# A minibinder for a microsporidian high mobility group protein

The target was a high mobility group protein from Microsporidia.

Target sequence: MVTEKSKKPRSKTAVKRRKDPNAPKKPMSGYFIFGQEQRKKNEELSRLPVADQGRAISEMWKKLSDEEREEYNKISNRERELYQARIEEYKKSDEYHNHLEKVAADEAAAGKKKKGIKKVTGYNEFFKAVRKAVSEENPSFTMMETTSAVAKRWKELSEDEKAVYNKIAEEKNVKAGLVGG

Starting binder: SSPMIDFMRDEYEDEFEDGNISEVKYDKYDSMLDELEVAENAGNDDGENKVFAEMDEIFVLTPYYLKLNQ

A model of the two together, with the target as the first chain:
Amino acid sequence: MVTEKSKKPRSKTAVKRRKDPNAPKKPMSGYFIFGQEQRKKNEELSRLPVADQGRAISEMWKKLSDEEREEYNKISNRERELYQARIEEYKKSDEYHNHLEKVAADEAAAGKKKKGIKKVTGYNEFFKAVRKAVSEENPSFTMMETTSAVAKRWKELSEDEKAVYNKIAEEKNVKAGLVGG
Amino acid sequence: SSPMIDFMRDEYEDEFEDGNISEVKYDKYDSMLDELEVAENAGNDDGENKVFAEMDEIFVLTPYYLKLNQ
Repeated sequence: MVTEKSKKPRSKTAVKRRKDPNAPKKPMSGYFIFGQEQRKKNEELSRLPVADQGRAISEMWKKLSDEEREEYNKISNRERELYQARIEEYKKSDEYHNHLEKVAADEAAAGKKKKGIKKVTGYNEFFKAVRKAVSEENPSFTMMETTSAVAKRWKELSEDEKAVYNKIAEEKNVKAGLVGG
Repeated sequence: SSPMIDFMRDEYEDEFEDGNISEVKYDKYDSMLDELEVAENAGNDDGENKVFAEMDEIFVLTPYYLKLNQ
């Protein structure tokens, strides 16, 4: 018998940022360098379920001396410096610019505008004004349930009531220089 | 935000959209990523590591960091 998980609608109409396979590898923090080292050398740890590994590593990290944690920070900072040099050179390469063109084309095909300072909407202002109250009135609500309740309240507003929030948004956009007047 | 924080946010958003995590955990995770970004912008390595350790106690970060290293 095949069972499929019920999935919420993904924001897949928005273009997901494509992974750049040519980019230099990202540096790890000192904590994750430590964790990787522990998983490699500590067989008892590596046999635990993954969640128990994380908890054990967190406890071990907290017990390190300041000097020991600093040694991992030194490794992390050295890797960060190497990464910065490599990413600067990569950003001059054809591979980087081809990737940027691909991302921009995918975003244009999905209807996205250039990323910049985003205009706020009357709905955004309304959401900010009432989300906390909805959550407090319904402490068992998930974020999706809260969002749905706010959207329903917005639809029930009169045109005059919506206009109040639209005006607030317009004033913010003008103040931010996003609307010429 | 850094490429690492962007990656972590994107991967966790995918897990949330697939229904693999609760909204309470998603909100907490997102909030802790904001704390990471503040620590990163301040150059606070110890603060960043502390938030990572706290996240490991609440979440399973290992899969995201294995993907990051591949």

Every structure, and every verdict on what an edit did to binding, came from computation rather than measurement.

## Around the binder's helices

We began with A53L in the binder's helix 3 and Y65T in helix 4. The starting design had no reliable placement on the target, so neither old residue had partners we could name. The pair was expected to hurt binding. The variant could not be placed either, and the start remained the current lead.

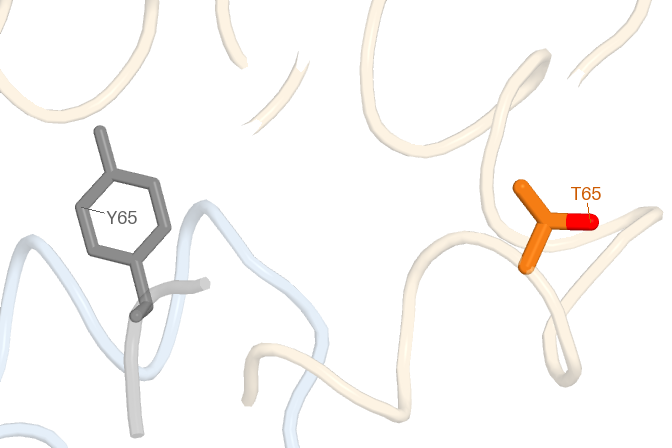
Y65T is shown with the old side chain gray and the new one orange, while blue marks target residues in close-ups that include them. Only one of the repeated predictions is pictured each time, with dashes for its possible hydrogen bonds; the description keeps to bonds found in a majority of the models.

Next, N49W and F52W put two tryptophans on helix 3, again at positions with unknown partners. Predicted affinity decreased. The added aromatic bulk brought no settled binding mode.

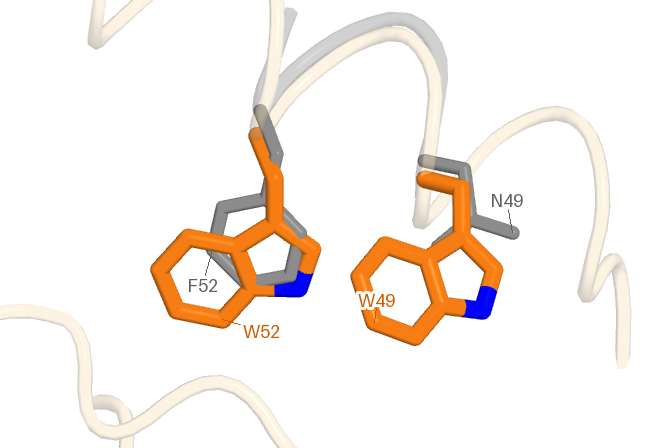
The binder edits N49W and F52W are shown.

P3L in helix 1 and E23I in helix 2 replaced a proline and an acid, both without assigned contacts, with hydrophobic residues. This was expected to be a weaker binder, and its placement was too uncertain to say why.

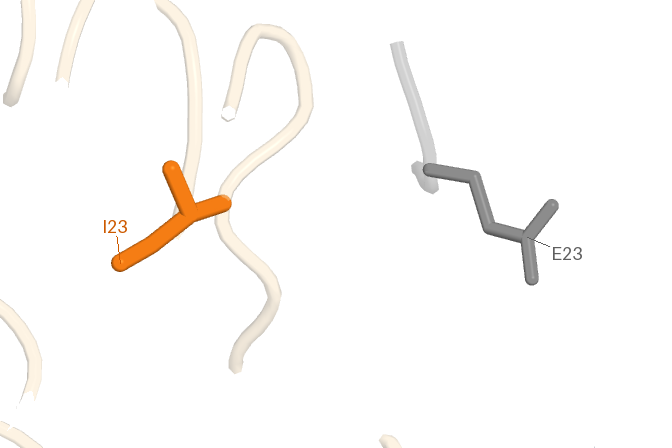
The binder edit E23I is shown.

In helix 4, L61K and Y65A traded a leucine for a charge and a tyrosine for a small side chain. The combination was predicted to be harmful. Lost hydrophobic surface may have mattered, but there was no dependable complex to inspect.

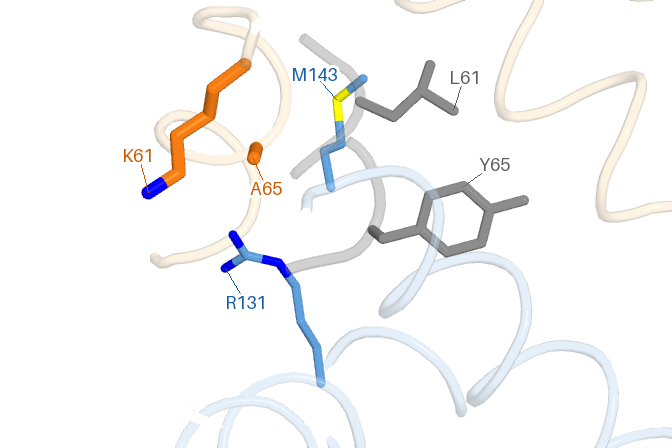
Y65A and L61K appear with target R131 and M143.

D14G in helix 1 came with Y65N, the old contacts still unknown. Predicted affinity fell, and the placement stayed unresolved. Every replacement of binder Y65 had accompanied a loss, hinting that its ring was useful, although none was made alone.

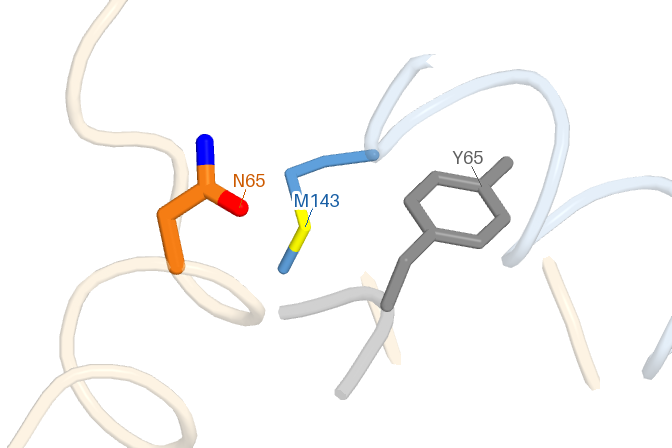
Y65N appears with target M143.

D6E lengthened an acid in helix 1, while N49K put a positive charge on helix 3. Neither old residue had known partners. These edits were expected to hurt, with no trustworthy structure to explain the result, so we still held the starting design.

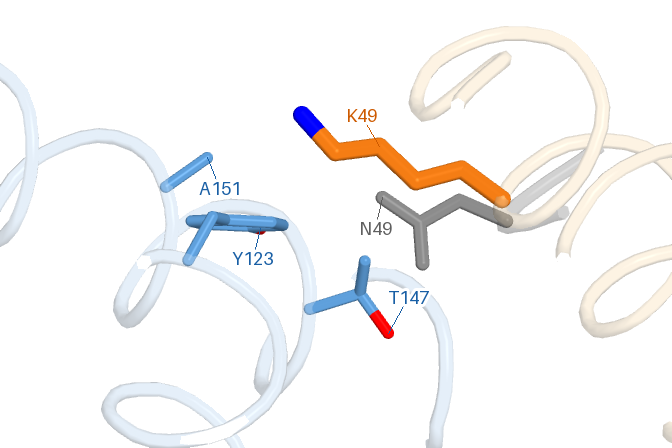
N49K appears with target Y123, T147 and A151.

L68F exchanged a helix 4 leucine, its contacts likewise undefined, for an aromatic ring. Predicted affinity increased, and this variant became the current lead. The binder now had a credible placement, in which the backbone of its F68 hydrogen-bonded to target K19. A backbone bond does not require phenylalanine, so that contact did not explain the gain.

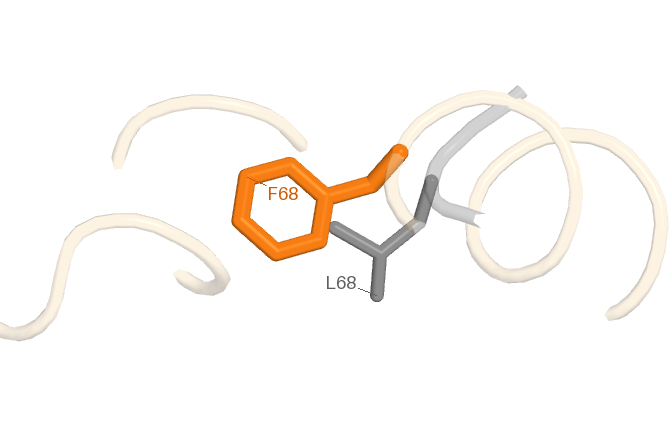
The binder edit L68F is shown.

## Helix 3 and the surface around target Y31

With F68 carried forward, we turned to N49E. The binder's asparagine had hydrogen-bonded to target S29, N73 and the backbone of Y31, while resting against Y31 and W61. The edit was predicted to be very harmful, and the binder lost its defined placement. Asparagine's amide can both donate and accept hydrogen bonds. Glutamate is longer and, when charged, only accepts them, so it probably could not fit this network.

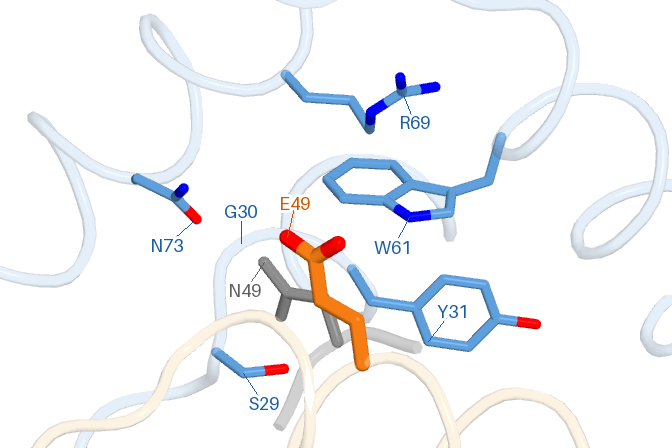
N49E appears among target S29, Y31, W61 and N73.

A53L enlarged an alanine that had touched target Y31 and made a backbone hydrogen bond to target S58. The result was expected to be a weaker binder. Leucine reached target S58, W61 and K62, and contacts appeared elsewhere with target R10 and F127, but binder T62 left target R39. The extra bulk may have disturbed how the helix sat against the target's tyrosine.

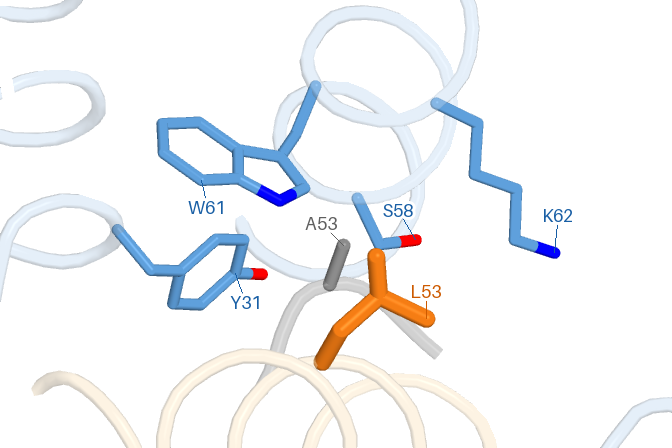
A53L appears with target Y31, S58, W61 and K62.

One turn along, D56W replaced an aspartate that had hydrogen-bonded to target Y31 and lain against both Y31 and G54. Predicted affinity decreased sharply, leaving the L68F design as the current lead. No reliable complex remained. A target glycine allows close approach, and tryptophan was plausibly too large there, besides lacking the carboxylate that could accept the tyrosine's hydrogen bond.

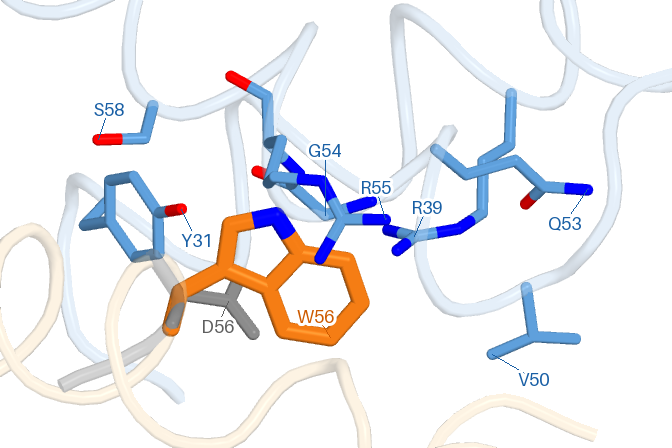
D56W appears with target residues including Y31, R39, G54 and S58.

## Helix 1 and the target's basic loop

D10W and D14I removed two acids from helix 1. Binder D10 had only grazed target R17, whereas D14 had formed a salt bridge with target K16. The pair was predicted to be harmless but offered no advantage, and it was not kept.

The binder shifted, with its W10 lying against target K16 and K19 and its I14 finding no lasting partner. Binder F7 and Y12 gained contacts around target M28 and F32, while binder E40 and E48 lost their salt bridges to target K26. New packing may have roughly repaid the lost charge pairs.

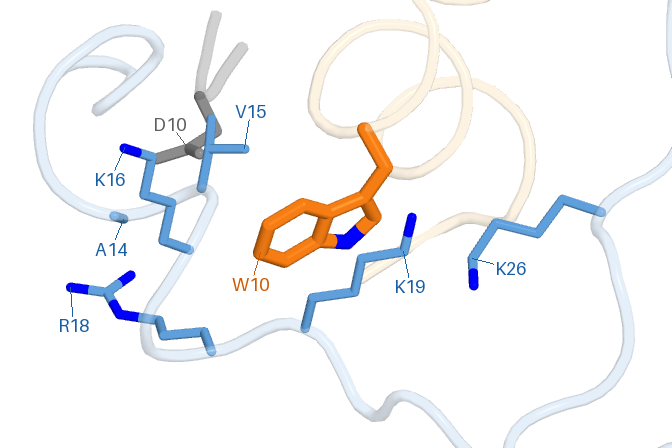
D10W appears with target residues including K16, R18 and K19.

## Helices 3 and 4 and the loop between them

I58E and F59G changed the end of helix 3 and the adjoining loop. Binder I58 had leaned on target M144, while F59 had no consistent partner. Together they were expected to help greatly, and both joined F68 in the current lead.

The new residues made only glancing contact, E58 with target R55 and M144, and G59 with target A51 and R55. Elsewhere, binder M4 met target F32, L61 met target Y31, and P63 met target A51, though some contacts went, including binder A53 with target Y31. Glycine's flexibility may have let helix 4 settle, and glutamate may have suited the nearby arginine, but neither edit was tested alone.

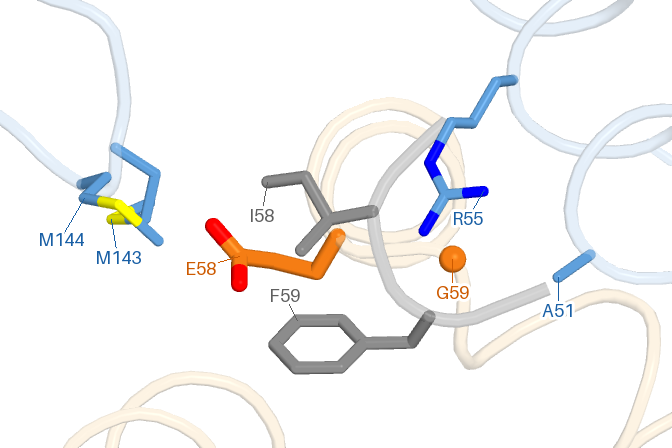
I58E and F59G appear with target A51, R55, M143 and M144.

The next variant combined E13Y in helix 1 with D56V. Binder E13 had lain against target K118, and D56 still held target Y31 and G54. This was expected to be a far weaker binder, and it could no longer be placed with confidence. Valine's side chain cannot hydrogen-bond to the tyrosine, a likely cause shared with D56W, although E13Y could have contributed.

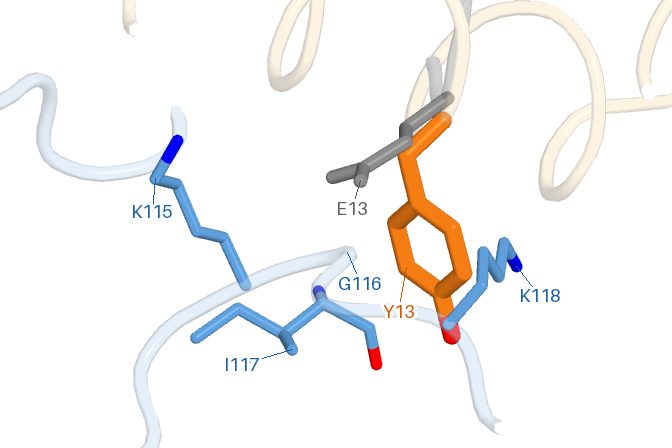
E13Y appears beside target K115, G116, I117 and K118.

F52M and L61K altered two residues that had both pressed against target Y31 and F32, with F52 also touching target S29. Predicted affinity dropped steeply, and the current lead stood. The binder moved, and although its M52 still reached both rings, K61 had no stable contact. That pointed to lysine as a poor match for the aromatic patch, without clearing methionine of blame.

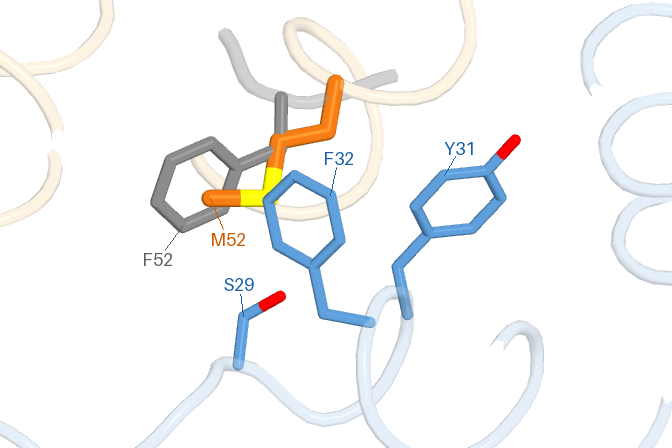
F52M appears with target S29, Y31 and F32.

E11Q and F52E followed. Binder E11, in helix 1, had formed a salt bridge with target K16, and F52 had covered target S29, Y31 and F32. The pair was predicted to be helpful, and both edits entered the current lead.

Binder Q11 had no persistent partner, but E52 hydrogen-bonded to target S29 while staying against Y31. Contacts were gained with target K26, G54 and R55. Binder D45 and D46 lost bonds to target R80 and N73, but D46 also escaped the like charge of target E70. Position 52 seemed to sit at a polar rim where a hydrogen bond could replace some aromatic packing, though the credit belonged to the pair.

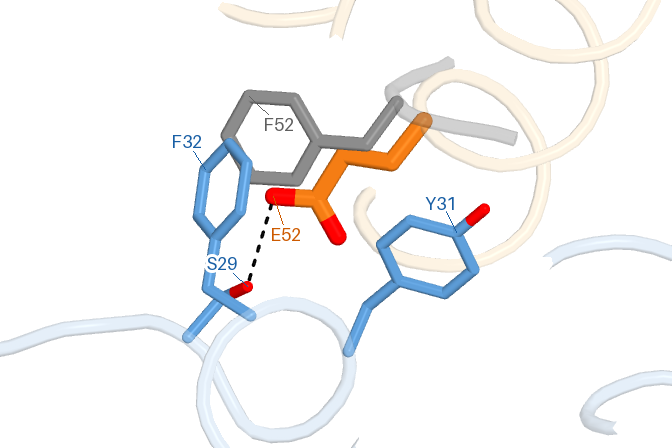
F52E appears with target S29, Y31 and F32.

Then came D45Y and L61I. Binder D45 had touched target N73 and hydrogen-bonded to N77, while L61 lay on target Y31 and F32. Predicted affinity was essentially unchanged, and the edits were not retained. Tyrosine preserved the aspartate's contacts and added target R80, whereas isoleucine kept only target F32. Small gains and losses, here and elsewhere, may have cancelled.

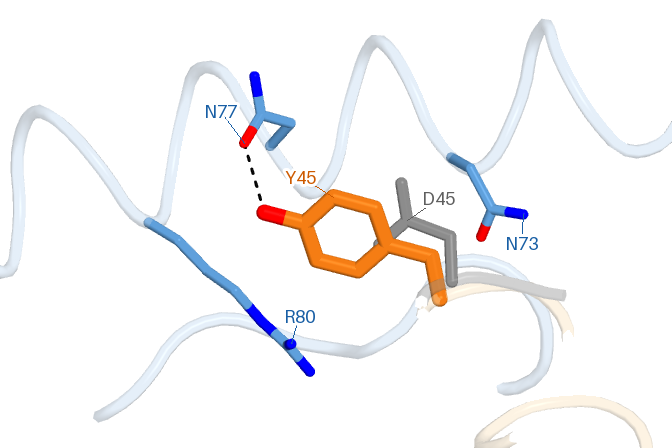
D45Y appears with target N73, N77 and R80.

D56L and L66V replaced the aspartate bonded to target Y31 and shortened a leucine that had rested on target V50. They were expected to hurt badly, and the binding mode became uncertain. Leucine is near aspartate in size, so the missing hydrogen bond explained the variants at position 56 more plausibly than bulk alone. L66V may have added to the damage.

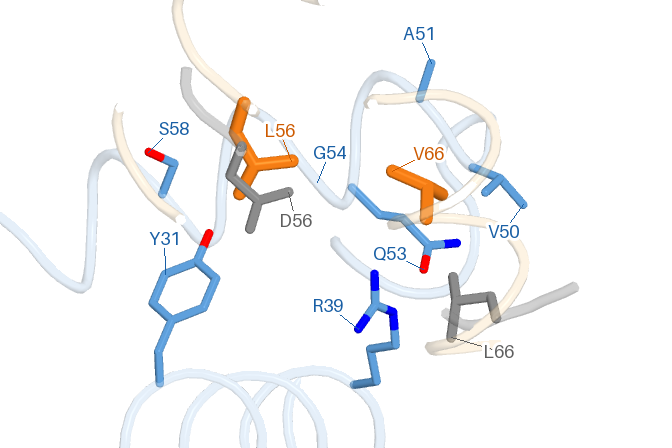
D56L and L66V appear with target residues including Y31, V50 and G54.

## The whole interface

The best design overall carried E11Q, F52E, I58E, F59G and L68F. It had a confidently modelled interface and was expected to be a much stronger binder than the start.

Final binder: SSPMIDFMRDQYEDEFEDGNISEVKYDKYDSMLDELEVAENAGNDDGENKVEAEMDEEGVLTPYYLKFNQ

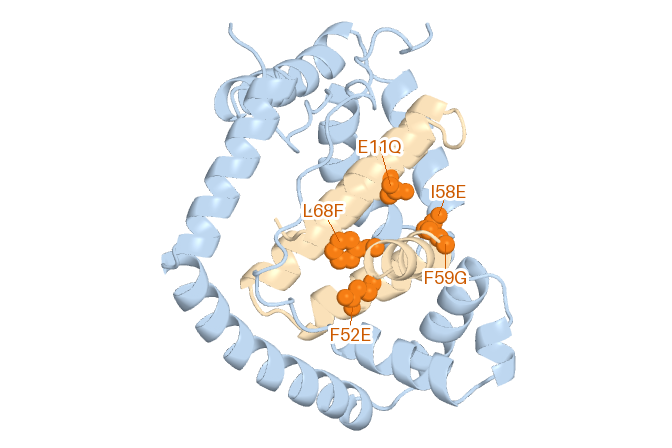
The final complex shows the target in pale blue, the binder in pale orange, and side chains that differ from the start as orange spheres.

So what did this target want? The predictions favored a binder organized around target Y31 and F32, with short polar side chains on helix 3. Single edits gave the firmest support to asparagine at binder position 49, bonded to target N73, and aspartate at 56, bonded to target Y31. Alanine was preferred to leucine at 53, and phenylalanine to leucine at 68, the latter for unclear reasons.

Paired edits more tentatively favored glutamate at binder position 52, glutamate and glycine at 58 and 59, and a hydrophobic face on helix 4. On that face, L61 covered target Y31 and F32, Y65 met target M28 and F32, and L66 met target V50. Farther out, binder acids paired with target K16, R17, K26, K62, R80, K118 and R131, though some salt bridges appeared expendable.

Above all, the predictions argued against glutamate at binder position 49 and hydrophobic residues at 56, and more cautiously against lysine at 61 or removing the ring at 65.